# Swaps in an antibody Fv against a Rop-like nitrogen fixation protein

The starting design is an antibody Fv lying across a mostly helical face of a Rop-like family nitrogen fixation protein from Hyphomicrobiales. All structures and effects on binding are computed, not measured.

Target: MATNDDVTRKEQAFSAAARRFPLAELAIRRLMGRSEDFCDLCADLADAERALAGVPDKTVAHWEERKREWQELIDHIVSEVAEALAKSEGRGPGSTG

Starting design: VH: QITLKESGPTLVKPTQTLTLTCTFSGFSLREQKVIVSWIRQPPGKALEWLASIFFKNYEVNNPSLKSRLTVTKDTSKNQVVLTMTNMDPVDTATYYCARVLVLDSGGLVIDVWGQGTLVTVSS VL: DIQMTQSPSSLSTSVGDRVTITCRASQGIWNYLAWYQQKPGKAPKLLIYAADKLESGVASRFSGSGSGTDFTFTISSLQPEDVATYFCQQSVSYPWTFGQGTKLEIK

Backbone model:
């Protein structure tokens, strides 16, 4: 059953990607509309950001390590989102004008 | 009813590559954003974490073994695969796959383990 | 790497007794600590997560406490089915590490 949670999850995925790529909102919407894999990638970004936000702010060595590990995952996902957007917008080599 | 089942060879010769497959039932790797981990237990010794794959494709390996390990996820088959190269008799162990959930605190917990498969490495 | 040291290594006691197992981390792990039960020939089973939270479906005689580096696992009244090895595990940093285990037997 499609639920309110599914709609909310897609909205959170879009928002997470749009915050990182604010000039690409239309490209994000178009790619999410035609690529389930891209939707999953944006949802992964939202989930990782939520996990990072849940780590307590009191800074001791073990909090910083947990935060660093989430941040490393986030950086990886952001790189993949950037790559997917570049491919979808024809930013690759070989364009001639 | 969530179950994980490890499959693959039970006997491997030294220097060979081990490939183990973890198959999920009752849970979709595509629909939920979970972490899948591989853990082993040599006979009579402590459990040792080997690797985890986060979400779609982010792999983290035990630094002592990282050059030997590859973990891949195939959501279409609901499977996670461990590949471990250059096997040695000290690698004889029961190998488990496990589901890891992310807590609201950003912490991690292994909540479901597979039954395990004993892999013996010998001539 | 964060070392997890359990005490005692083994324990033999009577049905109905209170059992206490300790786990010490070599550096602070806050409450990113879980306790598992492993019966011979079986996979580990999660009992306690986040140091003191009881997993769904686990009997209330099991409990955990502690934070930082010193953690305690307790069985309030030992039952025959509790014969097993018990492990702690930290998940604050890679590599995730386990205690060496405490083998619990009934005399």
């Amino acid at each position: 059953m499609a639920t309110n949670d599914d709609v909310t999850r897609k909205e959170q995925a879009f928002s997470a990607a749009a915050r990182r790529f604010p000039l690409a909102e239309l490209a994000i919407r178009r790619l999410m509309g035609r690529s389930e894999d891209f939707c999953d990638l944006c949802a992964d970004l939202a989930d990782a950001e939520r996990a990072l936000a849940g780590v307590p702010d009191k800074t001791v060595a073990h909090w910083e390590e947990r935060k660093r590990e989430w941040q490393e995952l986030i950086d990886h996902i952001v790189s993949e989102v950037a790559e997917a957007l570049a491919k979808s917008e024809g930013r690759g080599p070989g364009s001639t004008g | 009813q969530i179950t994980l089942k490890e499959s693959g060879p039970t006997l491997v010769k030294p220097t060979q590559t081990l490939t183990l497959t973890c198959t999920f039932s009752g849970f979709s790797l595509r629909e939920q954003k979970v972490i899948v981990s591989w853990i082993r237990q040599p006979p009579g010794k402590a459990l040792e974490w080997l690797a985890s794959i986060f979400f779609k494709n982010y792999e983290v390996n035990n630094p002592s073994l990282k050059s030997r390990l590859t973990v891949t996820k195939d959501t279409s088959k609901n499977q996670v695969v461990l590949t471990m190269t250059n096997m040695d008799p000290v690698d004889t162990a029961t190998y488990y796959c496990a589901r890891v959930l992310v807590l609201d605190s950003g912490g991690l917990v292994i909540d479901v383990w597979g039954q395990g498969t004993l892999v013996t490495v010998s001539s | 790497d964060i070392q997890m040291t359990q005490s005692p290594s083994s324990l033999s006691t009577s049905v109905g007794d209170r059992v206490t197992i300790t786990c010490r981390a070599s550096q602070g792990i806050w409450n990113y600590l879980a306790w598992y039960q492993q019966k011979p020939g079986k996979a580990p089973k999660l009992l306690i997560y986040a140091a003191d939270k009881l997993e769904s479906g686990v009997a209330s005689r099991f409990s955990g406490s502690g934070s930082g580096t010193d953690f305690t696992f307790t069985i309030s009244s030992l039952q025959p089915e509790d014969v097993a090895t018990y492990f702690c595990q930290q998940s604050v940093s890679y590599p995730w590490t386990f205690g060496q285990g405490t083998k619990l037997e009934i005399k």

Numbering is sequential along each chain, and "heavy" and "light" mark binder residues. Heavy Arg30, Lys33 and Lys56 face an acidic strip formed by target Asp37, Asp40, Asp44 and Asp47. Heavy Phe54, Phe55 and Tyr58 gather around target Leu73, CDR-H3 covers target Trp70, and the light chain meets the target from His62 to Glu69. Each variant is built on the best design so far, the baseline.

## Heavy K33S

The CDR-H1 swap K33S is predicted to strengthen binding greatly. Lysine forms salt bridges with target Asp40 and Asp44, but holds its positive charge near target Arg9. Serine instead hydrogen-bonds to Arg9, Asp44 and Asp47. A small, neutral hydroxyl probably suits this mix of charges because it both donates and accepts hydrogen bonds. This variant becomes the baseline.

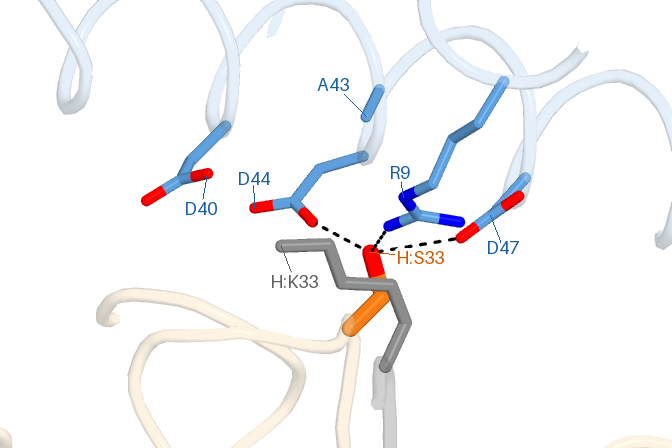
Heavy K33S, with the old side chain gray, the new one orange, and target Arg9, Asp40, Asp44 and Asp47 blue. Here and below, any dashes link polar atoms that lie close in one sampled model; the text goes by what most predictions agree on, which may be fewer bonds.

## Heavy Y58D

CDR-H2 is altered by Y58D, and the predicted grip loosens sharply. Tyrosine lies against target Glu72, Leu73 and His76, whereas aspartate yields no reliable placement of the binder. Losing the ring's packing surface is a likely cause. Tyrosine stays.

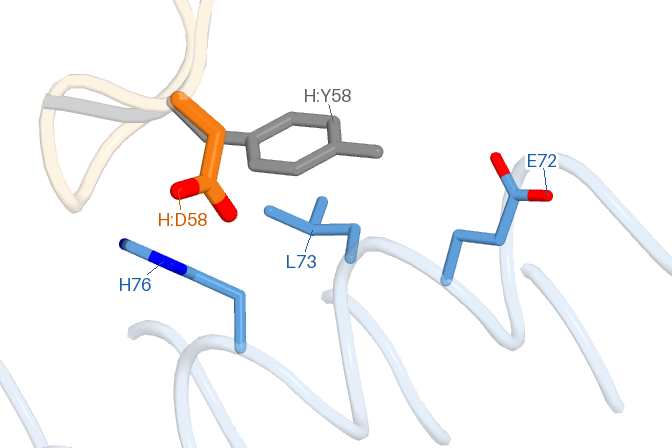
Heavy Y58D laid onto the baseline pose, beside target Glu72, Leu73 and His76.

## Heavy S33D

S33D leaves the predicted hold far looser than the baseline's. Serine's hydrogen bonds give way to an uncertain binding mode, so repulsion from target Asp44 and Asp47 is only an inference. The swap is dropped.

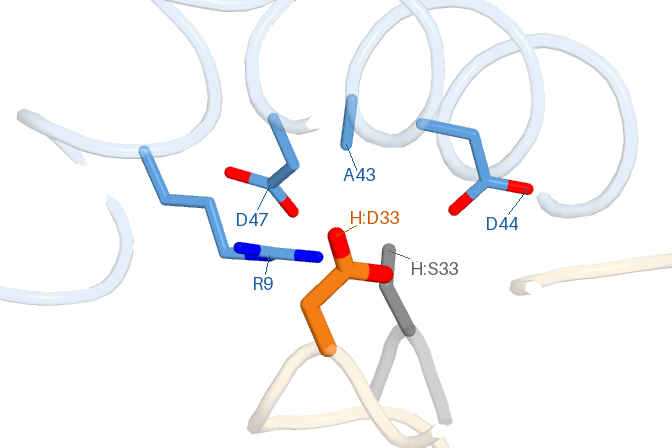
Heavy S33D with target Arg9, Asp44 and Asp47.

## Light V92P

In CDR-L3, V92P is expected to leave binding about as it is. Valine rests on target His62, while proline only grazes target Arg66 and Glu69, and light Ser93 loses its contact with target Glu65. The lost packing seems to matter little. The baseline keeps valine.

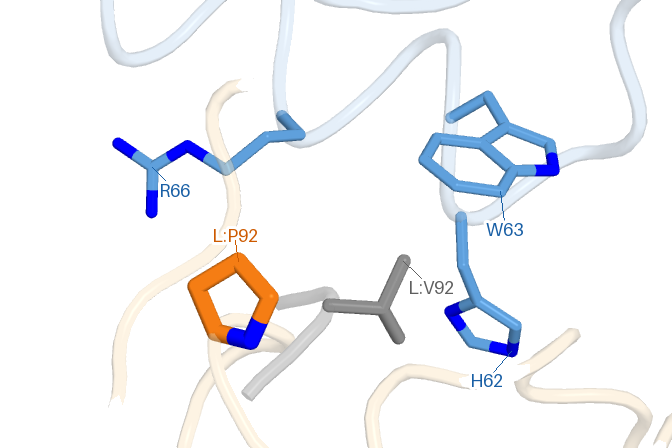
Light V92P with target His62, Trp63 and Arg66.

## Light Q27H

CDR-L1 is altered by Q27H, and the modelled grip stays much the same. Histidine keeps glutamine's packing against target His62 but not its hydrogen bond, and heavy Tyr58 loses touch with target Glu72. Neither contact appears essential. The swap is not kept.

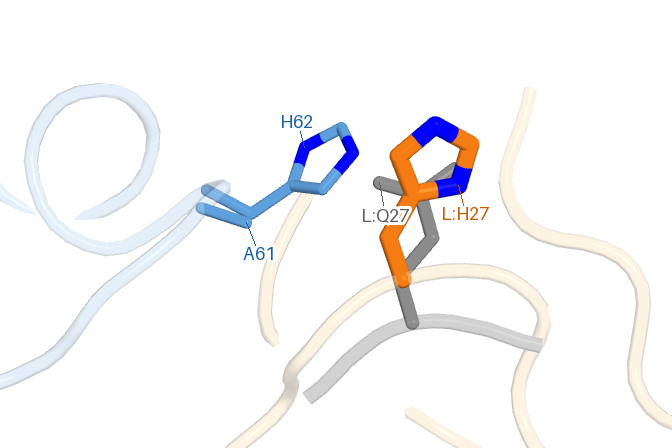
Light Q27H beside target Ala61 and His62.

## Heavy V100I

V100I leaves the computed hold level with the baseline's. Neither side chain at this CDR-H3 position touches the target consistently, so the extra carbon presumably has little to offer. Valine stays.

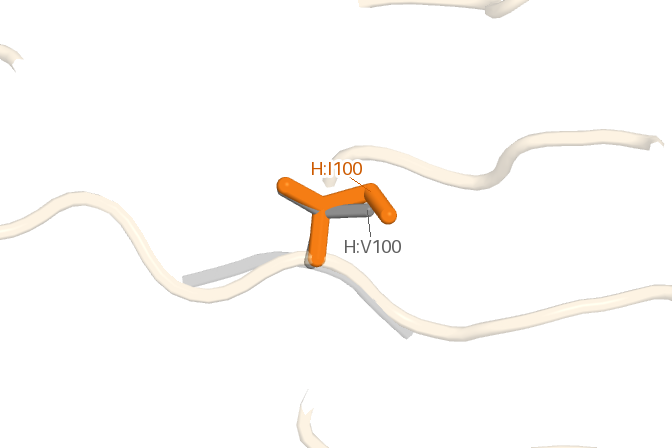
Heavy V100I, with no target residue near enough to draw.

## Heavy Y58N

The CDR-H2 swap Y58N is predicted to weaken binding greatly. Without tyrosine's ring over target Leu73 and His76, the binder cannot be placed with confidence. Neutral asparagine fares much as aspartate does, which points to the missing ring more than to charge. The baseline is unchanged.

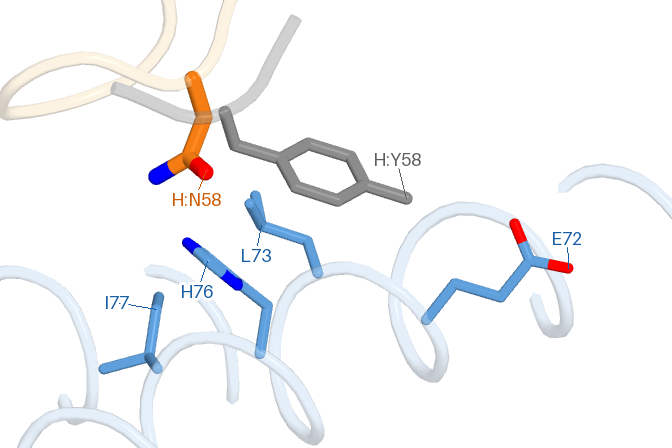
Heavy Y58N with target Glu72, Leu73, His76 and Ile77.

## Heavy G106F

CDR-H3 is altered by G106F, and the predicted grip becomes much looser. Glycine's backbone hydrogen-bonds to target Trp70, while the phenylalanine variant has no dependable pose. A bulky ring probably cannot fit where the loop approaches so closely. Glycine stays.

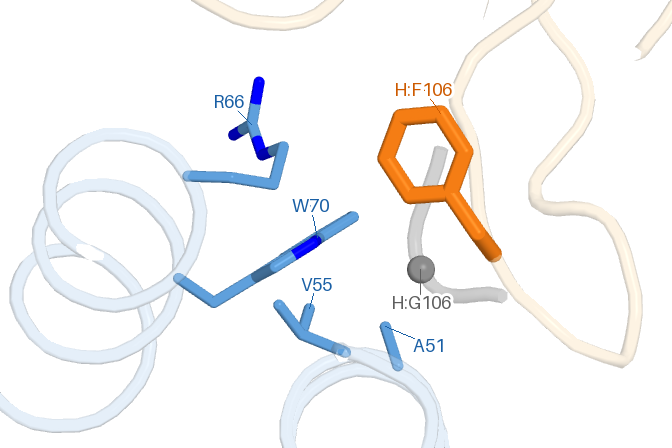
Heavy G106F laid onto the baseline pose, among target Ala51, Val55, Arg66 and Trp70.

## Heavy S105D

S105D leaves the predicted hold tighter than the baseline's. This CDR-H3 serine only brushes target Gly54, Val55 and Pro56. Aspartate packs against target Trp63 and makes both a salt bridge and a backbone hydrogen bond with target Arg66, plausibly putting an idle position to use.

Other contacts shift too: the backbone of heavy Glu31 bonds to target Arg9, and heavy Phe55 takes over from heavy Phe54 against target Trp70. The swap is carried forward.

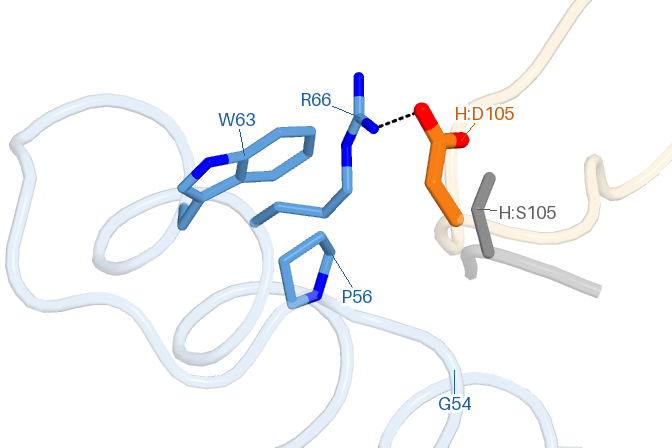
Heavy S105D with target Gly54, Pro56, Trp63 and Arg66.

## Heavy K56R

In CDR-H2, K56R is predicted to weaken binding. Arginine keeps lysine's salt bridge to target Asp37, adds one to target Glu80 and lies against target Leu41 and Ile77. However, its backbone hydrogen bond moves from target Asp44 to His76, and heavy Asn57 loses its bonds to target His76 and Glu80. That disruption may outweigh the added contacts. Lysine stays.

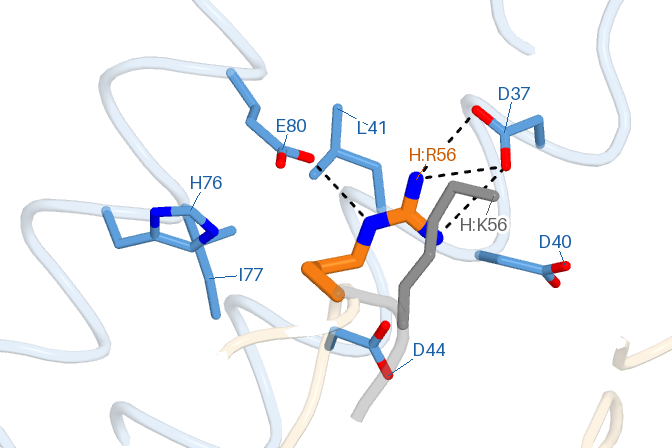
Heavy K56R with target Asp37, Leu41, Asp44, His76, Ile77 and Glu80.

## Light W30S

CDR-L1 is altered by W30S, and the expected grip is about unchanged. Both residues rest against target His62, and serine adds a hydrogen bond to it. The large ring appears dispensable here, though the baseline retains it.

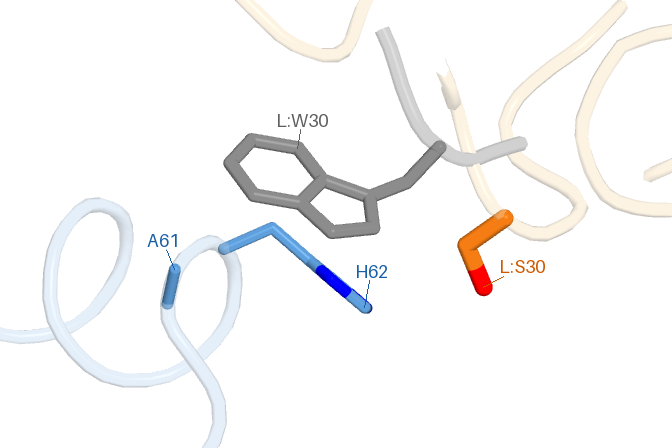
Light W30S beside target Ala61 and His62.

## Heavy S33K

S33K leaves the modelled hold far looser than the baseline's. Lysine regains its salt bridges with target Asp40 and Asp44, but forfeits serine's hydrogen bonds and again brings a like charge close to target Arg9. The salt bridges apparently do not cover that cost. Serine stays.

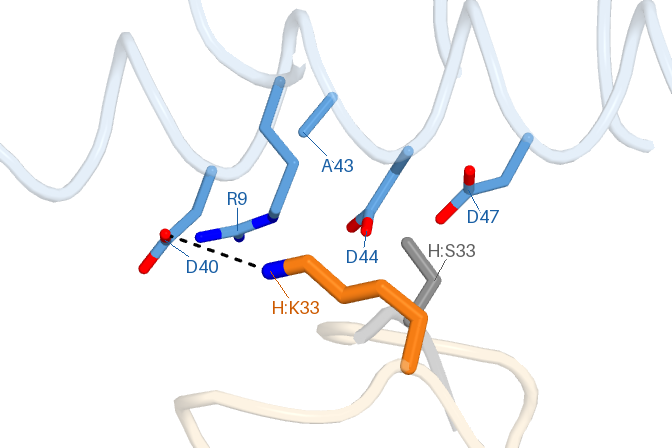
Heavy S33K with target Arg9, Asp40, Asp44 and Asp47.

## Heavy F54S

The CDR-H2 swap F54S is predicted to weaken binding greatly. Phenylalanine packs against target Leu73, which serine scarcely reaches. Heavy Phe55 also loses contact with target Trp70, and heavy Asn57 its bond to target His76. The ring may both cover the leucine and brace its own loop, and it is retained.

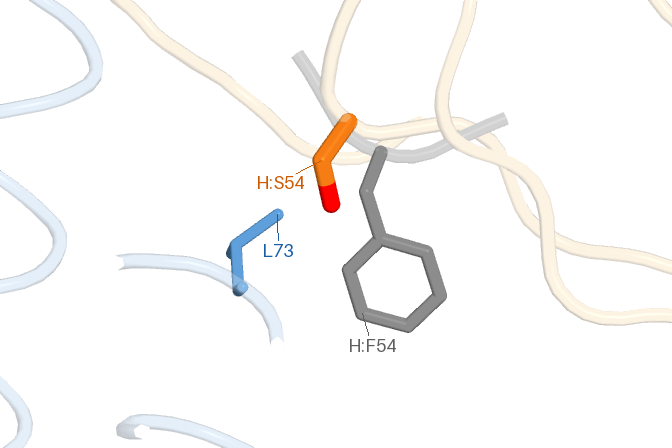
Heavy F54S beside target Leu73.

## Heavy S33D

The current baseline is altered by S33D, and its predicted grip loosens. Aspartate still touches target Asp47, but loses serine's hydrogen bonds and sets a negative charge near target Asp44 and Asp47. Together with the lysine result, this suggests that either charge meets a repelling neighbour here. Serine stays.

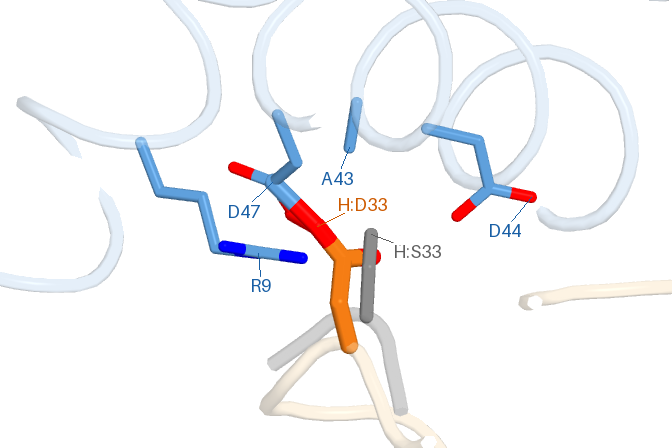
Heavy S33D among target Arg9, Ala43, Asp44 and Asp47.

## Heavy G107K

G107K leaves the computed hold tighter than the baseline's. Glycine makes only glancing contact with target Arg66, whereas lysine lies against target Trp63. It forms no salt bridge, so the gain may come from its long side chain covering the aromatic ring. The swap is carried forward.

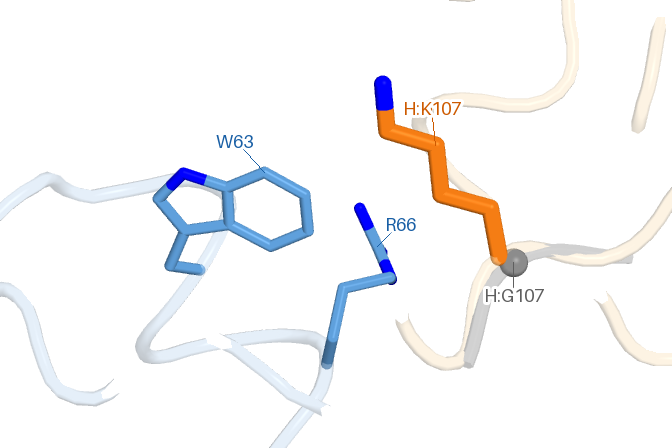
Heavy G107K with target Trp63 and Arg66.

## Heavy F55G

In CDR-H2, F55G is predicted to weaken binding greatly. Phenylalanine sits among target Asp44, Asp47, Ala48, Trp70 and Leu73, and with glycine no trustworthy pose emerges. Removing the ring probably leaves a gap in the middle of the interface. The swap is dropped.

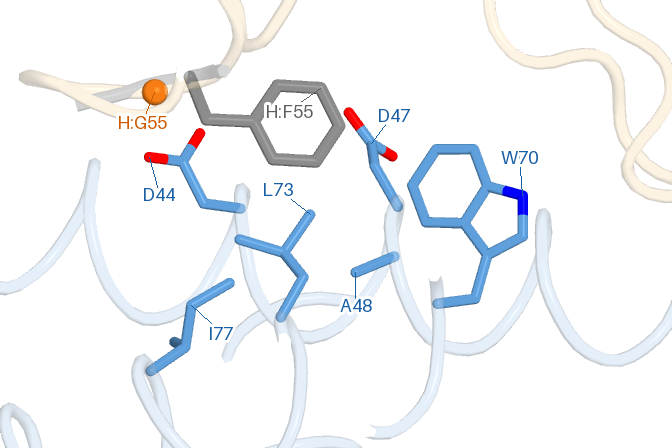
Heavy F55G with target Asp44, Asp47, Ala48, Trp70 and Leu73.

## The resulting design

The best design carries heavy K33S, S105D and G107K. Its interface is modelled with confidence, and its predicted binding is far better than the starting design's.

Final design: VH: QITLKESGPTLVKPTQTLTLTCTFSGFSLREQSVIVSWIRQPPGKALEWLASIFFKNYEVNNPSLKSRLTVTKDTSKNQVVLTMTNMDPVDTATYYCARVLVLDDGKLVIDVWGQGTLVTVSS VL: DIQMTQSPSSLSTSVGDRVTITCRASQGIWNYLAWYQQKPGKAPKLLIYAADKLESGVASRFSGSGSGTDFTFTISSLQPEDVATYFCQQSVSYPWTFGQGTKLEIK

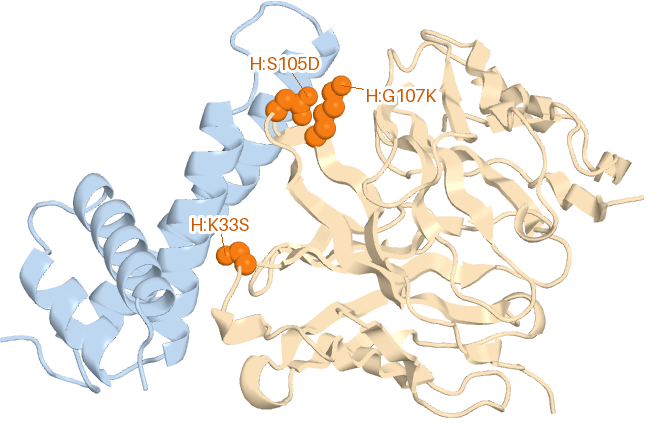
The final complex, with the target pale blue, the binder pale orange and the side chains that differ from the start as orange spheres.

## What this target wants from a binder

The predictions favor aromatic rings at heavy 54, 55 and 58, over the patch around target Leu73. Beside them, they prefer lysine to arginine at heavy 56, with heavy Asn57 bonded to target His76 and Glu80. At heavy 33, between target Arg9 and the acidic strip, they favor small, neutral serine.

In CDR-H3, they favor glycine at heavy 106, against target Trp70, flanked by aspartate at 105 and lysine at 107. Both flanking residues touch target Trp63 in the final model, where the salt bridge from heavy Asp105 to target Arg66 no longer appears, so packing is the more consistent feature. The swaps at light 27, 30 and 92 and heavy 100 make little predicted difference.

The changes to avoid, on these predictions, are a charge of either sign at heavy 33, bulk at heavy 106, and small residues in place of the CDR-H2 rings.